Designing a nanobody against a Nannocystis RelE/ParE family toxin

The target is a type II toxin-antitoxin system toxin of the RelE/ParE family, from Nannocystis: MHKLFFTLEARADLRGARSWCRTAYPNEYPRFCQIFADAFEEIAESPLRWAPWRAPDYRRRLLPPYPYAIVYHLAADHVLIDAILHQRQDPTRRFPP

The starting binder is a 123-residue nanobody: QVKLEESGGGSVQAGGSLRLSCAASGHIFGLLSSGWFRQVPGKEREGVARIRKSSGRTWYADSVRDRFTISQDNAKNTVYLQMNSLKLEDTAIYYCTLLYFNFDGESGATEVWGQGTQVTVSS

Modelled complex:
């Protein structure tokens, strides 16, 4: 299992997504958090399982039923979570094609 | 904030059975795994059993394999240890642990421990 770290931007993304869910859909908040926690654990175990997305080495994992994706990359000895993107966000500013 | 409370400990004759329970109080967001450790006074704690929340995959120490069974009830935020065919050497303080994802932390995972429950096996 790889060590898992977050960029400052990814931590802000996740805090925003959690705050929105807790406010708008409080009954869904525990499941929302659990889906993210499970996804991060799976990425740390098998970082190459989800397909390459953007150069140079970004990968993207979708999180149904929620409209979010985890963007990450595998470094030599760890996984770095780069973003939590909402499906309606344009990713080009942060991740040029 | 998360507190764990073990119950079900006590005294039992060798060959007997006990079922330990660990109830979590507080809100746990992002449970990763649950487990049991034990400690004989004067010795280091040793892992007994662990269950992964996402897959249900289990791990057991060799000394307890096939005698102990870990399980979880996600609806009740409770993890159990069924202990069968108990031996004198199973006498220890048993601790429940949870590993959860700390969404406010830098590296994610945080481990919390219960206060322990005594199990005493006599001949």
């Amino acid at each position: 299992m790889h060590k898992l770290f977050f960029t400052l931007e990814a931590r802000a993304d996740l805090r925003g997504a959690r705050s929105w869910c807790r406010t708008a859909y409080p009954n869904e908040y525990p499941r929302f958090c659990q889906i993210f926690a499970d996804a991060f654990e799976e990425i740390a175990e098998s970082p190459l399982r989800w397909a390459p997305w953007r150069a140079p080495d970004y990968r993207r994992r979708l999180l149904p039923p929620y409209p979010y994706a985890i963007v990450y990359h595998l470094a030599a000895d760890h996984v770095l979570i780069d973003a939590i993107l909402h499906q309606r966000q344009d990713p080009t500013r942060r991740f040029p094609p | 904030q998360v507190k764990l409370e073990e119950s079900g400990g006590g005294s039992v004759q060798a060959g007997g059975s006990l079922r330990l329970s660990c109830a979590a109080s507080g809100h746990i967001f992002g449970l990763l795994s649950s487990g049991w450790f034990r400690q004989v006074p004067g010795k280091e704690r040793e892992g007994v059993a662990r269950i992964r929340k996402s897959s249900g995959r289990t791990w057991y120490a060799d000394s307890v394999r096939d005698r102990f069974t870990i399980s979880q009830d996600n609806a009740k935020n409770t993890v159990y240890l069924q202990m069968n065919s108990l031996k004198l050497e199973d006498t220890a303080i048993y601790y429940c642990t949870l590993l959860y994802f700390n969404f406010d932390g830098e590296s994610g995972a945080t481990e919390v421990w219960g206060q322990g429950t005594q199990v005493t096996v006599s001949s």

Residues are numbered sequentially along each chain, without an antibody numbering scheme. Every structure and binding outcome here is a prediction from modelled complexes, with nothing measured.

The site is largely helical. The binder's CDR1 lies against target Y29, P30, C33, Q34, A37 and E41, while CDR2 meets the acidic E41 and E45. CDR3 reaches a hydrophobic surface that includes target F6, L14 and F40, with R18 alongside. Each step mutates the best design so far and is compared with it.

Before we put F29W on the order sheet, does it hurt binding? Yes, predicted binding suffers. Binder F29, in CDR1, rests against target Y29, P30 and C33, and with tryptophan the model finds no dependable placement. The larger ring system may not fit there.

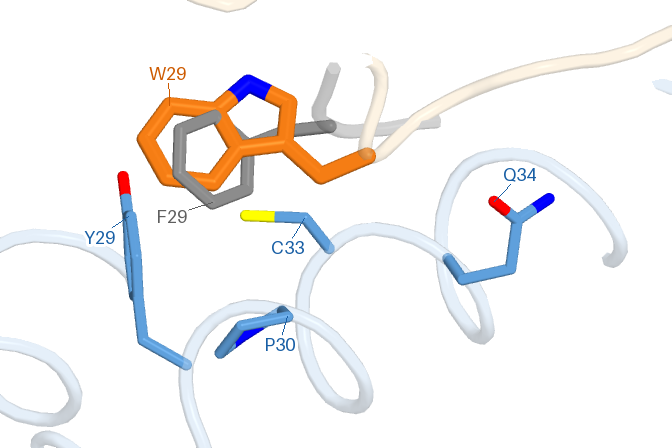
F29W beside target Y29, P30, C33 and Q34, with the old side chain gray, the new one orange and target residues blue. The close-ups each come from a single predicted structure, whose polar contacts are dashed; some don't hold up in repeat predictions, and the text doesn't count them.

Does R52S+E106Q hurt the binder? Yes, it is predicted to weaken binding. R52 in CDR2 forms salt bridges with target E41 and E45, whereas E106 in CDR3 only grazes target F6 and R11. The variant's pose is uncertain. Losing the arginine's charge is the likelier cause, though the mutations are not separated.

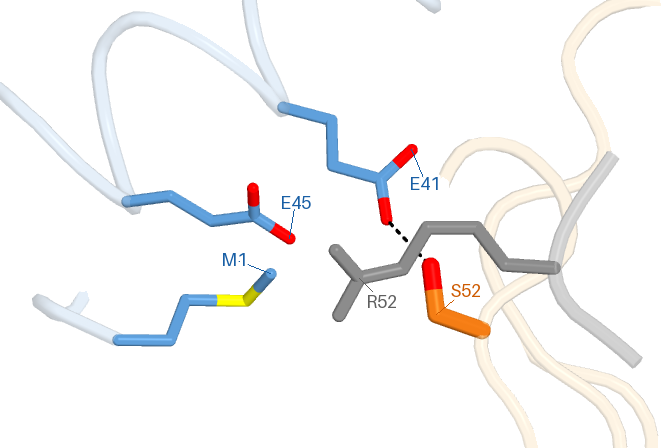
R52S with target M1, E41 and E45.

How does L32Y alter the interaction? The predicted interaction is diminished. CDR1's L32 sits against target A37 and E41, and the tyrosine variant has no reliable pose. A rigid ring may be too bulky so close to the helix.

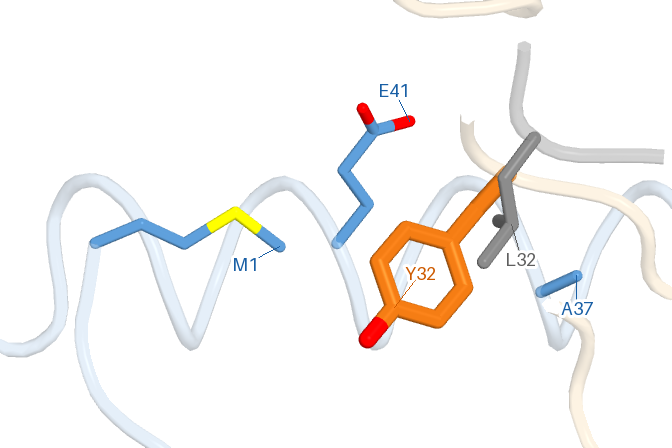
L32Y with target M1, A37 and E41.

Before ordering F29M+G105S, should we expect it to hurt? Yes, computed binding suffers. Flexible methionine replaces the ring lying on target Y29, P30 and C33, and serine replaces a CDR3 glycine that brushes target R11. The complex becomes uncertain, and either mutation could be responsible.

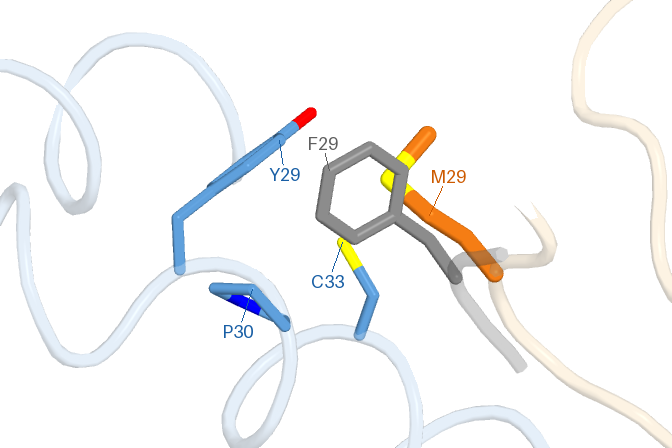
F29M with target Y29, P30 and C33.

Does L31N hurt binding? No, predicted binding is essentially unchanged. This CDR1 residue hydrogen-bonds to target Q34 through its backbone, which asparagine does equally well. Binder F103 also picks up target A37, but the starting design remains the best so far.

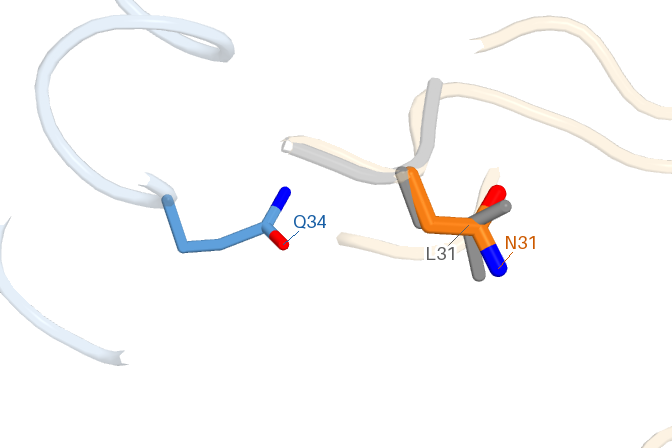
L31N with target Q34.

What does F101T do to the interaction? It is diminished in the prediction. F101 in CDR3 covers target F6, A37 and F40, and with threonine no convincing pose emerges. A small polar side chain probably cannot fill this hydrophobic patch.

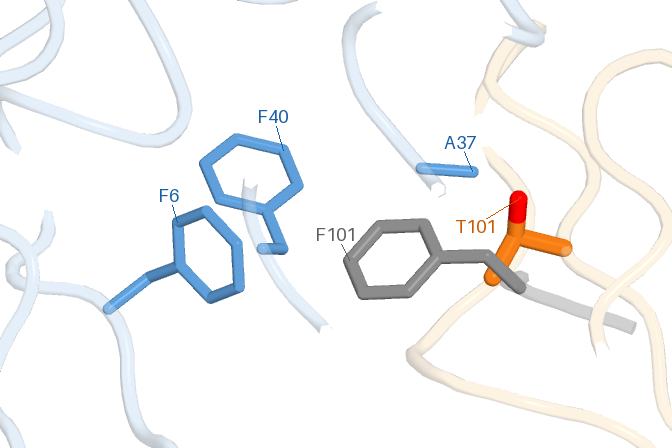
F101T, laid onto the earlier design's pose, with target F6, A37 and F40.

Before F29Y+E106G goes on order, does it hurt? No, it is predicted to help, and both mutations are carried forward. The binder's new tyrosine keeps phenylalanine's contacts with target Y29, P30 and C33. G106 lightly touches target L4 and F5 as well as F6 and R11. Such similar contacts neither explain the gain nor assign it to one mutation.

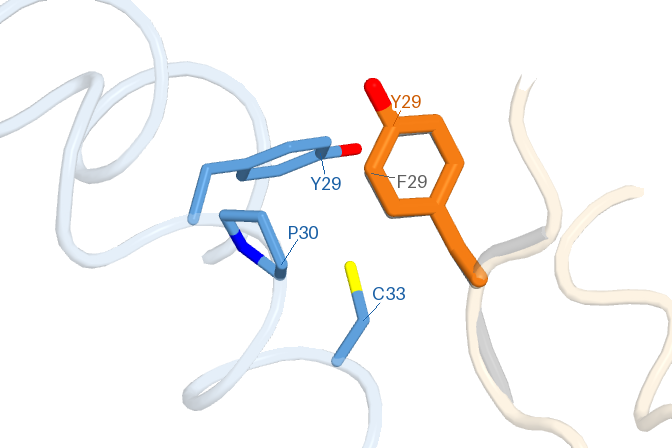
F29Y with target Y29, P30 and C33.

Does A109F hurt binding? No, it helps greatly in the model, and we keep it. Alanine at this CDR3 position has no lasting contact, but phenylalanine nestles against target M1, L4, F40, E41 and A44. The ring apparently buries a mostly hydrophobic surface that alanine cannot reach.

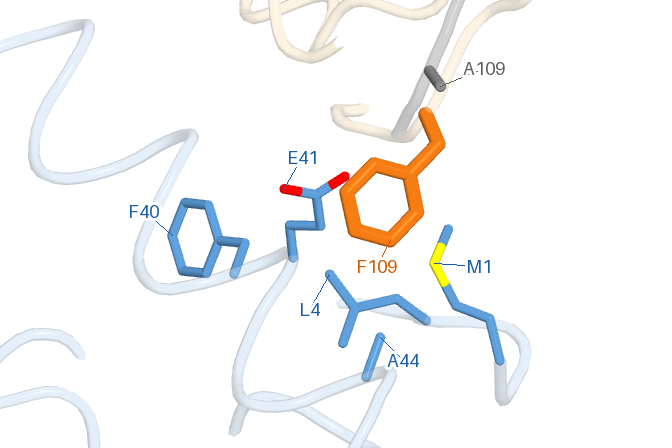
A109F with target M1, L4, F40, E41 and A44.

How does F103V change the interaction? The predicted interaction is sharply diminished. CDR3's F103 now spans target L14, R18, C33, F36 and A37, and the valine variant cannot be placed with confidence. Valine is hydrophobic too, so size and shape seem to matter.

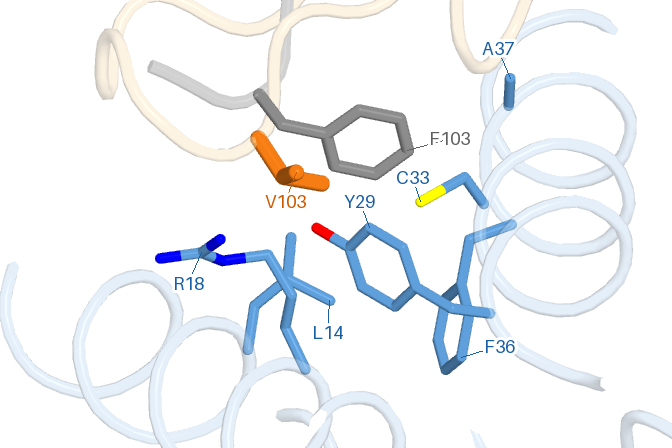
F103V with target L14, R18, Y29, C33, F36 and A37.

Before we order Y29F+G106E, will it cost us binding? No, it is essentially neutral in the model. Binder F29 lies on target Y29, P30 and C33 as tyrosine did, and E106 skims target R11 as glycine did. Binder K53 gains contact with target Q34, and F103 a backbone hydrogen bond to target R18. This reverses the earlier pair, whose advantage seems to fade once F109 is present. We stay with Y29 and G106.

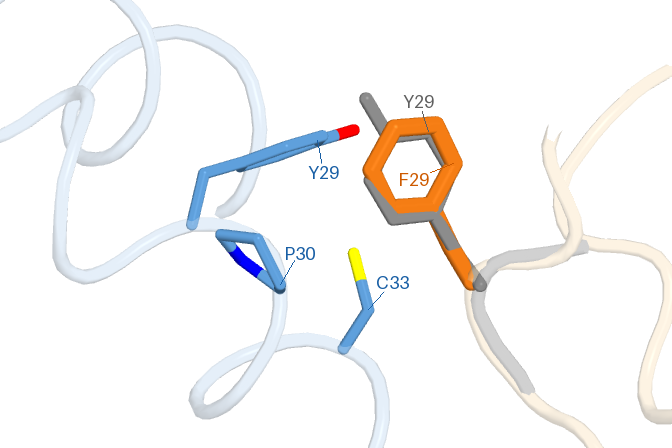
Y29F with target Y29, P30 and C33.

Does G106W+F109T hurt binding? Yes, the predicted loss is large. Binder W106 leans on target R11, which glycine only grazed, but T109 gives up the contacts with target M1, L4, F40, E41 and A44, and the pose shifts. Given what A109F did alone, losing that ring is the likely cause, although tryptophan may contribute.

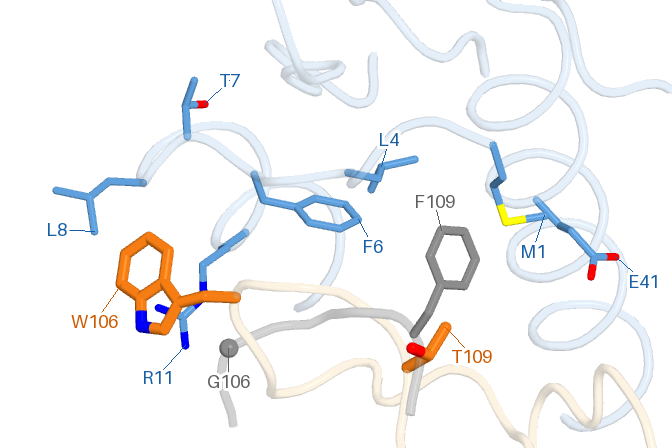
F109T and G106W with target M1, L4, F6, R11 and E41.

How does S55D+Y100R alter the interaction? The modelled interaction is enhanced, and both mutations stay. Neither position, 55 in CDR2 or 100 in CDR3, holds a steady target contact before or after. Elsewhere, binder G30 gains a backbone hydrogen bond to target Q34, and binder S33 bonds to target E41 through backbone and side chain. Binder Y29 leaves target Y29 and C33, and R52 loses its salt bridge to target E41. The benefit looks indirect, perhaps from the loops resettling, and neither mutation can claim it alone.

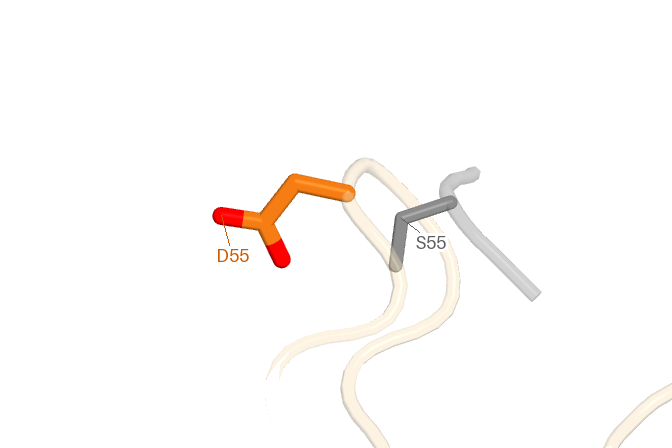
S55D, with no target residue close enough to be drawn.

Before we order L32Y in this newer background, does it hurt? Yes, predicted binding suffers badly. Leucine still rests on target A37 and E41, and tyrosine again leaves the pose unresolved. The intervening mutations have apparently made no room for a ring.

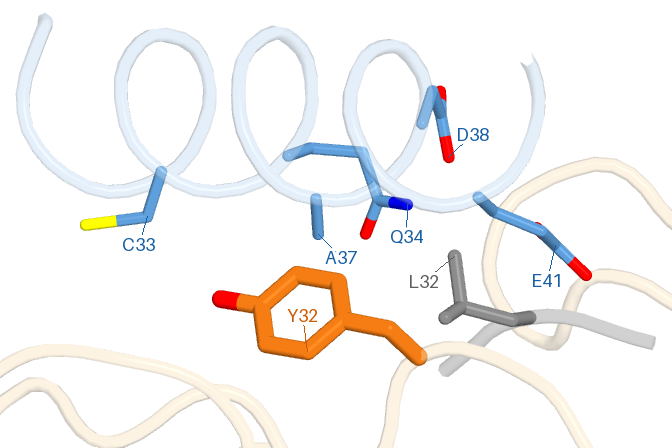
L32Y with target C33, Q34, A37, D38 and E41.

Does R50L hurt binding? Yes, computed binding is weaker. R50 in CDR2 now forms salt bridges with target E41 and E45, while leucine makes no sustained contact. This single mutation suggests that the acidic patch favors a long, positively charged partner.

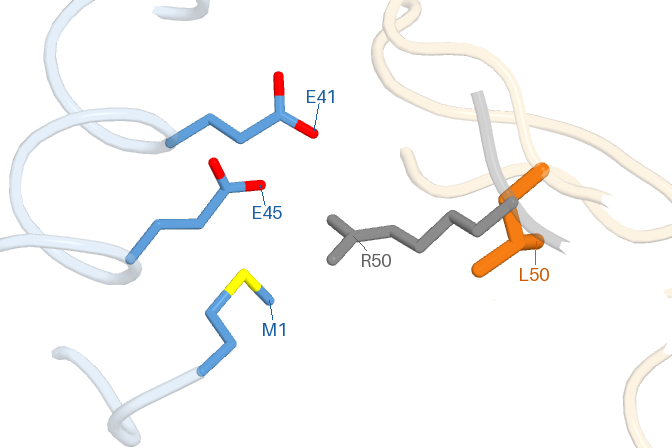
R50L with target M1, E41 and E45.

What does L32F+F101L do to the interaction? It is greatly diminished in the model. A ring replaces the leucine on target A37 and E41, leucine replaces the ring on target F6, A37 and F40, and no trustworthy pose remains. Either could be at fault, but the result fits earlier hints that each position needs its own shape.

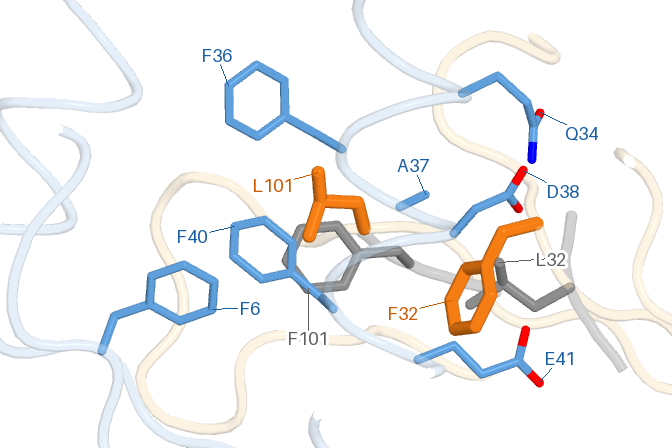
F101L and L32F with target F6, F36, A37, F40 and E41.

Before L31Q+F101Y joins the order, does it hurt? Yes, binding is expected to suffer. Binder Q31 keeps the backbone bond to target Q34, and Y101 still covers target F6, A37 and F40. Binder Y29 regains target C33, but R50 loses its salt bridge to target E41 and S107 leaves target F6. Since position 31 tolerated asparagine, a hydroxyl in the hydrophobic patch is the stronger suspect, though unproven.

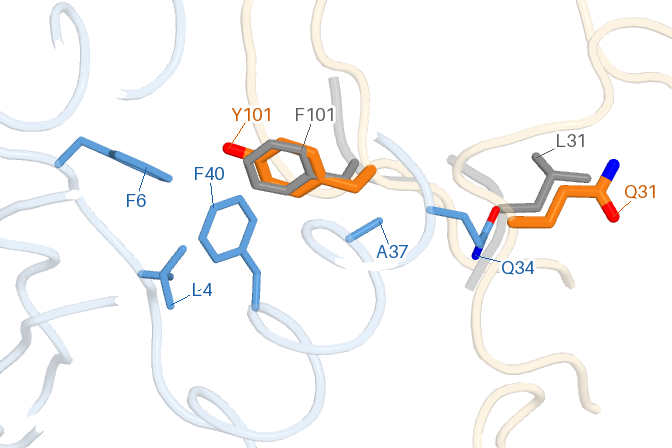
F101Y and L31Q with target L4, F6, Q34, A37 and F40.

Does G30Y hurt binding? No, it is predicted to help, and it is kept. In CDR1, glycine's backbone hydrogen bond to target Q34 gives way to tyrosine lying against target C33. The added packing plausibly outweighs the lost bond.

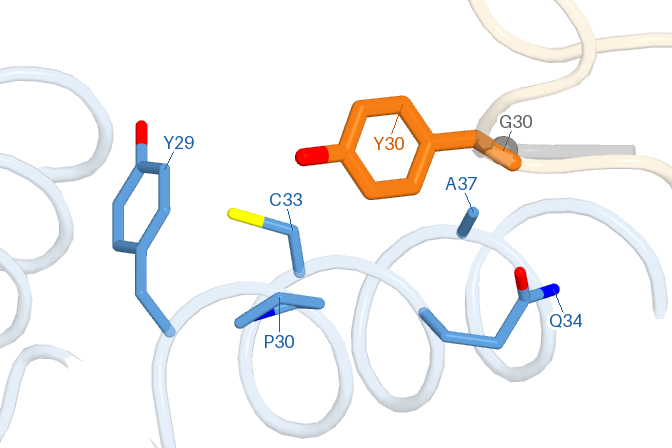
G30Y with target Y29, P30, C33, Q34 and A37.

The best design overall carries F29Y+G30Y+S55D+Y100R+E106G+A109F. It has a confidently modelled interface and is predicted to bind far better than the start: QVKLEESGGGSVQAGGSLRLSCAASGHIYYLLSSGWFRQVPGKEREGVARIRKSDGRTWYADSVRDRFTISQDNAKNTVYLQMNSLKLEDTAIYYCTLLRFNFDGGSGFTEVWGQGTQVTVSS

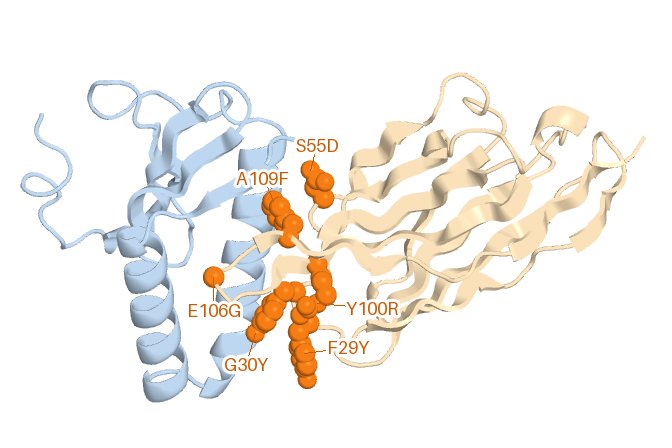
The final complex, target pale blue and binder pale orange, with side chains that differ from the start as orange spheres.

So what does this target want? The predictions favor phenylalanines in CDR3: F101 on target F6, A37 and F40, F103 between target L14, R18 and F36, and F109 against target M1, L4, F40 and A44. In CDR1 they favor tyrosine at 30 against target C33, leucine at 32 over target A37, and phenylalanine or tyrosine at 29, although that ring ends without a steady contact. Binder position 31 bonds through its backbone and accepts asparagine, while S33 hydrogen-bonds to target E41.

In CDR2, the predictions favor keeping R50 and probably R52, both finally paired with target E45. Like charges remain close, binder R52 to target R49 and binder D55 to target E42, so more charge there deserves caution. The changes to avoid are smaller side chains at the CDR3 phenylalanines, a ring at 32, tryptophan at 29, and loss of positive charge facing the target's glutamates.